Researcher: The target is a C2H2-type domain-containing protein from Thermoprotei: MPSASALASKLVPYVARIAAGIRVDRKKIEEIAGPSMARIALEVIDRVVPWIVTTRNGLLRCGLCGKGPFTKRGLYLHLIRVHQADIRYMIEDELERLIKVMHTYGAWKI

The starting nanobody, numbered sequentially along its chain, is: QVQLQESGGGLVQAGGSLRLSCAASGSTSSIFTTGWYRQAPGKEREFVAAINSRGYTNYADSVKGRFTISRDNAKNTVYLQMNSLKPEDTAVYYCAVKEEGSREWSYWGQGTQVTVSS

Modeller: Every structure and outcome here is a computed prediction, not a laboratory measurement.

Researcher: The binder's Ser53, in CDR2, has no stable contact with the target. What happens to binding with Ser53Asp?

Modeller: It is predicted to improve. Asp53 forms a salt bridge with target Arg47, which probably explains the gain. This becomes the template, the design that further changes build on.

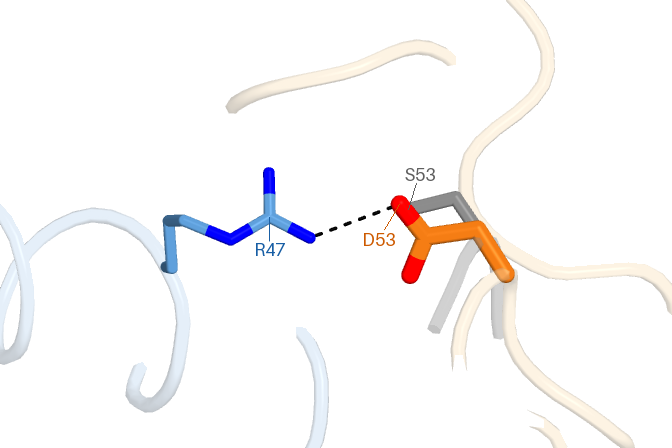
Ser53Asp beside target Arg47, with the old side chain gray, the new one orange and target residues blue. The close-ups each come from a single predicted structure, whose polar contacts are dashed; the text goes by what most predictions agree on, which may be fewer bonds.

Researcher: Binder Glu100, in CDR3, only grazes that arginine. Is Glu100Tyr better, worse or the same as the template?

Modeller: About the same, in the prediction. Tyrosine also just brushes Arg47, so its ring seems to add little.

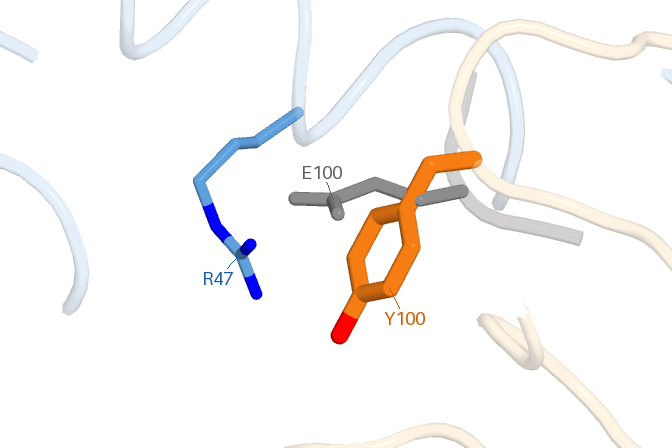
Glu100Tyr beside target Arg47.

Researcher: Would Glu100Pro, at the same glancing contact, be a gain or a loss?

Modeller: Neither is predicted. Proline makes no lasting contact, suggesting that this template depends little on the position. Glu100 stays.

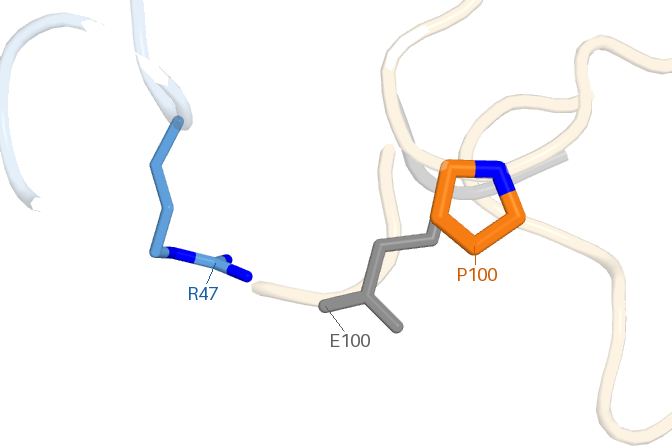
Glu100Pro beside target Arg47.

Researcher: Binder Tyr56, in CDR2, lies against target Trp51, Met90 and Asp93, and hydrogen-bonds to that aspartate. True or false: Tyr56Gly strengthens binding.

Modeller: False; predicted binding weakens. Glycine retains only a faint contact with Trp51. Losing the ring's packing and the hydroxyl's bond is the likely cost.

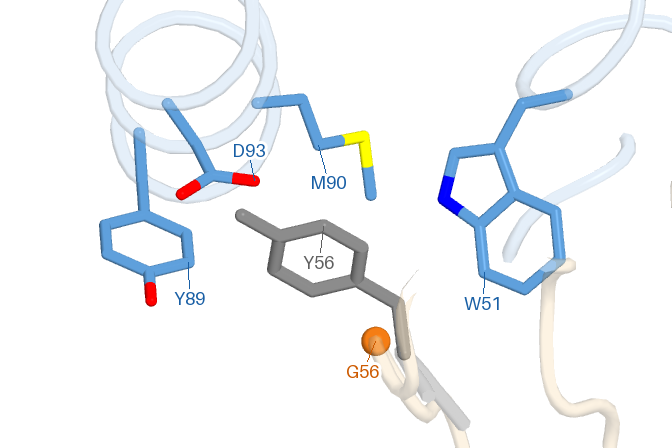
Tyr56Gly with target Trp51, Tyr89, Met90 and Asp93.

Researcher: Predict the consequence of Tyr56Gln, replacing the same ring.

Modeller: Probably weaker engagement. Glutamine rests against target Trp51 but loses Met90 and Asp93. A flexible amide apparently cannot cover the surface that tyrosine does, so Tyr56 stays.

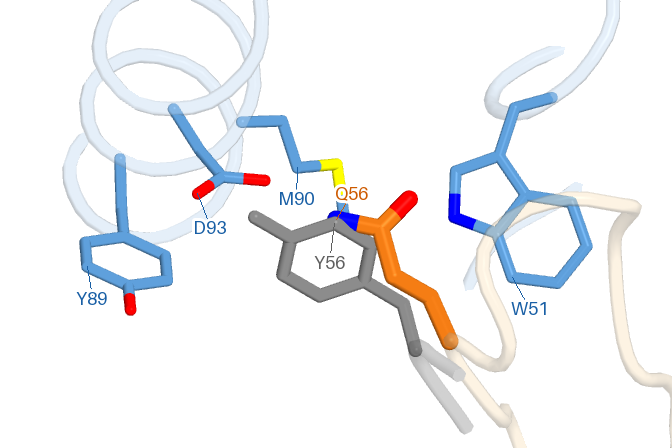
Tyr56Gln with target Trp51, Tyr89, Met90 and Asp93.

Researcher: Binder Thr33, in CDR1, sits against target Trp51. I only have budget for variants that improve binding. Does Thr33Gln qualify?

Modeller: It qualifies; modelled binding goes up, and Gln33 joins the template. It only skims target Pro50 and Trp51, so the benefit may be indirect. Binder Asn58 gains hydrogen bonds to the backbone of target Gly63 and Leu64. Binder Arg54 settles against Trp51 and away from the target's like-charged Arg47, while binder Ala50 and Tyr56 lose their packing with Trp51.

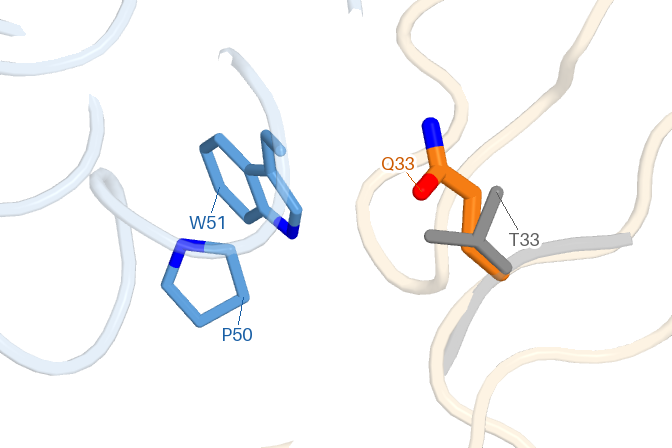
Thr33Gln with target Pro50 and Trp51.

Researcher: Binder Arg103, in CDR3, hydrogen-bonds to the backbone of target Ile18 and Ala19, leans on Val53 and pairs backbones with Thr55. What happens with Arg103Leu?

Modeller: Binding is expected to weaken. Leucine keeps the backbone pairing and contacts target Val49, Pro50, Val53 and Thr55, but its side chain cannot donate hydrogen bonds to Ile18 and Ala19. Binder Asn58 loses its new bonds too. The added hydrophobic contact apparently does not compensate.

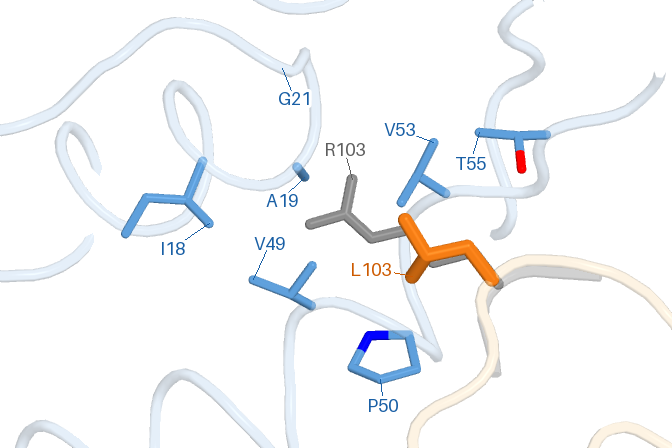
Arg103Leu with target Ile18, Ala19, Val49, Pro50, Val53 and Thr55.

Researcher: In the current template, binder Glu100 forms a salt bridge with target Arg47. Is Glu100Arg better, worse or the same?

Modeller: Worse, by prediction. It puts a positive charge near Arg47. Uncharged replacements are tolerated in the earlier template, so repulsion is a plausible cause, perhaps alongside the lost bridge.

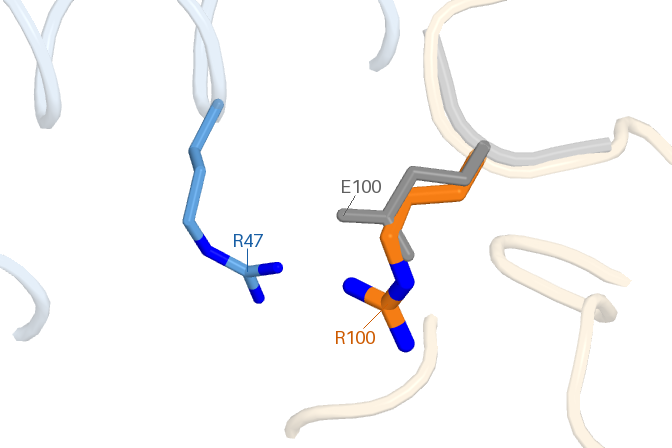
Glu100Arg beside target Arg47.

Researcher: Binder Glu104, in CDR3, rests against target Thr55. Would Glu104Ser be a gain or a loss?

Modeller: A predicted loss, although serine hydrogen-bonds to both the backbone and side chain of Thr55. Elsewhere the binder loses Asn58's hydrogen bonds and Glu100's salt bridge, which may outweigh the local gain.

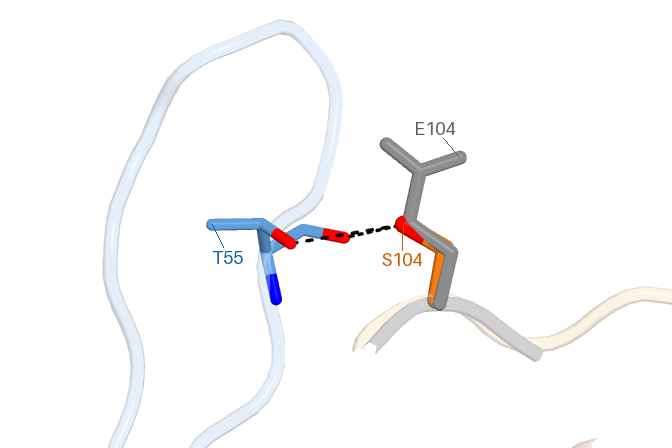
Glu104Ser beside target Thr55.

Researcher: Binder Asn52, in CDR2, contacts target Trp51. True or false: Asn52His strengthens binding.

Modeller: False; computed binding gets weaker. Histidine still meets Trp51, but binder Arg54 loses its packing against target Trp51 and Glu94 and lies nearer Arg47. The bulkier ring may unsettle this loop.

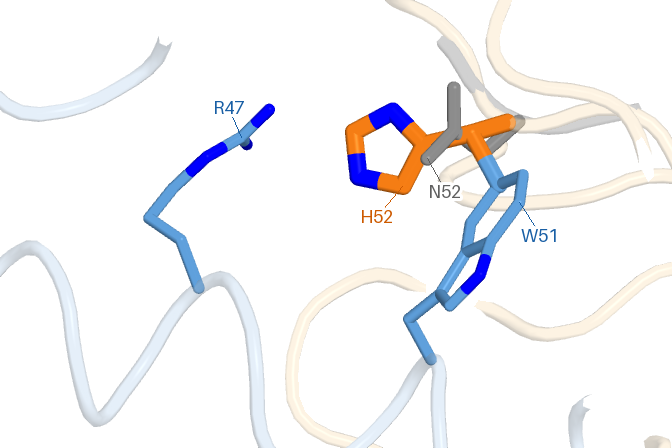
Asn52His with target Arg47 and Trp51.

Researcher: Binder Ser102, in CDR3, scarcely reaches target Pro50. Predict the consequence of Ser102Thr.

Modeller: Probably weaker engagement. Threonine's contact with Pro50 is just as marginal, and binder Arg45 is no longer near the like charge of target Arg56. The contacts do not explain this result.

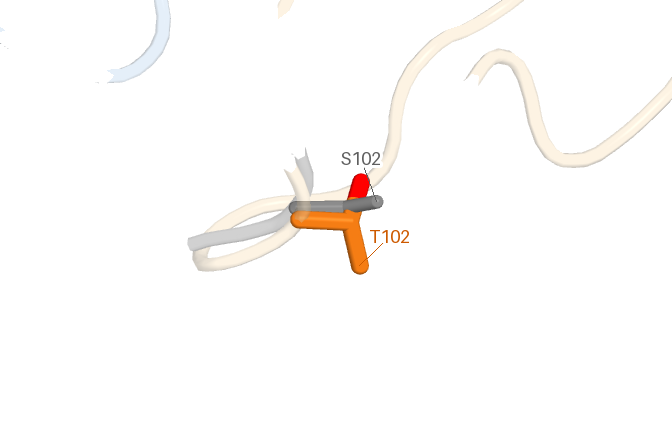
Ser102Thr, with no target residue close enough to draw.

Researcher: Back to binder Arg103, which engages target Ile18, Ala19, Val53 and Thr55. Does Arg103Tyr earn a place in a budget reserved for improvements?

Modeller: It doesn't; predicted binding goes down. Like leucine, tyrosine covers target Val49, Pro50, Val53 and Thr55 and keeps the backbone pairing, but loses the bonds to Ile18 and Ala19. Salt bridges to target Asp93 and Arg47 also disappear. Both rounds suggest that arginine's hydrogen bonds matter more than extra packing.

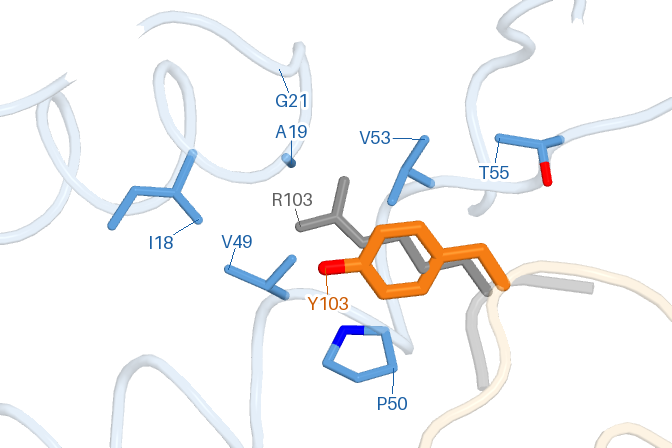
Arg103Tyr with target Ile18, Ala19, Val49, Pro50, Val53 and Thr55.

Researcher: Binder Asn58, in CDR2, bonds to the backbone of target Gly63 and Leu64 and nestles against that leucine. What happens with Asn58Tyr?

Modeller: Modelled binding is roughly unchanged. Tyrosine gives up those bonds and lies against target Leu64 and Met90. With the shifts elsewhere, it looks like an even trade. The template keeps Asn58.

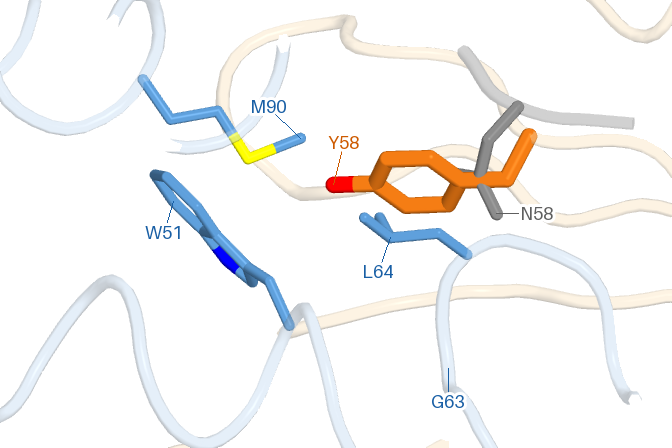
Asn58Tyr with target Trp51, Gly63, Leu64 and Met90.

Researcher: Binder Phe32, in CDR1, presses against target Arg47, Pro50 and Trp51. Is Phe32Ile better, worse or the same?

Modeller: Better, in the prediction, and it enters the template. Isoleucine keeps the Pro50 contact, and its backbone hydrogen-bonds to Trp51. Binder Gln33 now packs against Trp51 and binder Lys98 against Pro50, though Glu100 loses its salt bridge. The smaller side chain may let the binder's loops fit more closely.

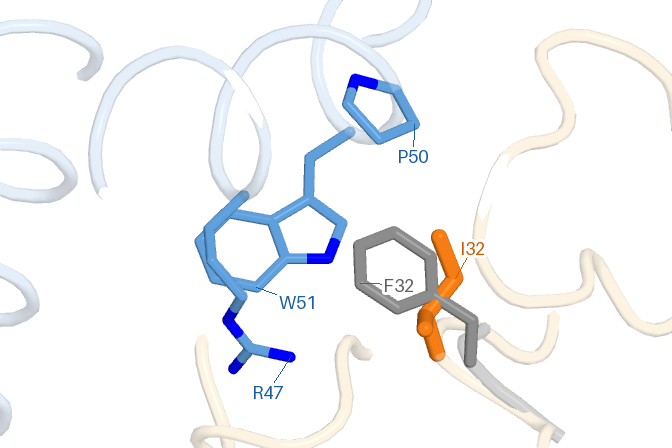
Phe32Ile with target Arg47, Pro50 and Trp51.

Researcher: Binder Ser102 still only grazes target Pro50. Would Ser102Ile be a gain or a loss?

Modeller: A computed loss. Isoleucine hardly reaches Pro50 either, while binder Ile32 loses its bond to target Trp51, and binder Arg103 its bond to target Ile18. Threonine and isoleucine both branch next to the backbone, which may not suit this loop's shape.

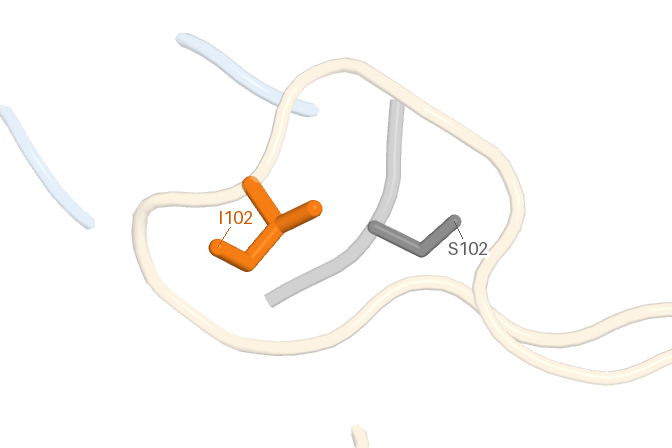
Ser102Ile, with no target residue near enough to show.

Researcher: Binder Arg54, in CDR2, forms salt bridges with target Asp93 and Glu94 and lies against Trp51, Glu94 and the like-charged Arg97. True or false: Arg54Phe strengthens binding.

Modeller: False; predicted binding is far weaker. The binder can no longer be placed reliably, so its contacts are unknown. Phenylalanine cannot pair with the two acidic residues, which probably removes a key anchor.

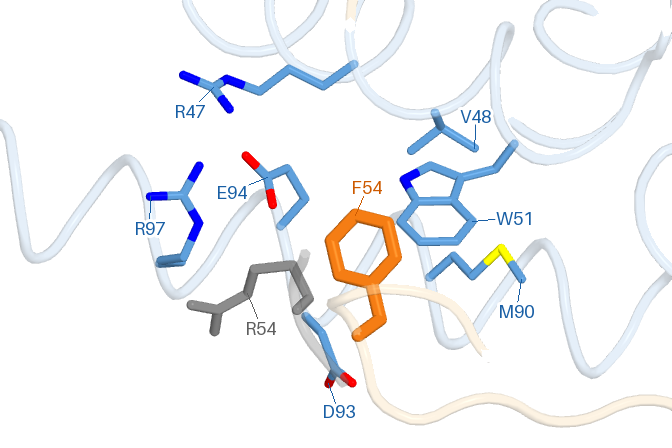
Arg54Phe with target Arg47, Trp51, Asp93, Glu94 and Arg97.

Researcher: Which design comes out best overall?

Modeller: The one carrying Ser53Asp, Thr33Gln and Phe32Ile. It is predicted to bind far better than the start, with a confidently modelled interface: QVQLQESGGGLVQAGGSLRLSCAASGSTSSIIQTGWYRQAPGKEREFVAAINDRGYTNYADSVKGRFTISRDNAKNTVYLQMNSLKPEDTAVYYCAVKEEGSREWSYWGQGTQVTVSS

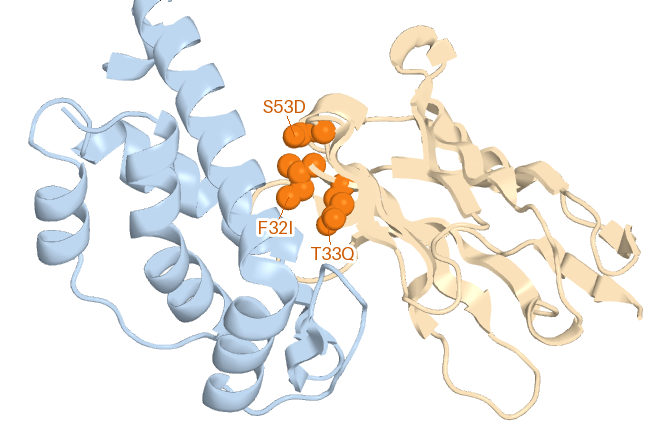
The final complex, with the target pale blue, the binder pale orange and the changed side chains as orange spheres.

Researcher: What does this target want from a binder?

Modeller: The predictions favor matched charges in CDR2: Asp53 facing target Arg47, and especially Arg54 facing target Asp93 and Glu94. Around the target's Pro50 and Trp51, they favor binder Ile32, Gln33 and Asn52. Binder position 56 prefers tyrosine, which ends up against target Asp86, Tyr89 and Met90, while position 58 accepts asparagine or tyrosine. In CDR3, the long hydrogen-bond donors Lys98 and Arg103 reach the target's backbone, though Lys98 is never varied.

On the binder, the predictions argue against trading either of those arginines for hydrophobic bulk, or placing histidine at 52, glycine or glutamine at 56, positive charge at 100, branching next to the backbone at 102, or serine at 104.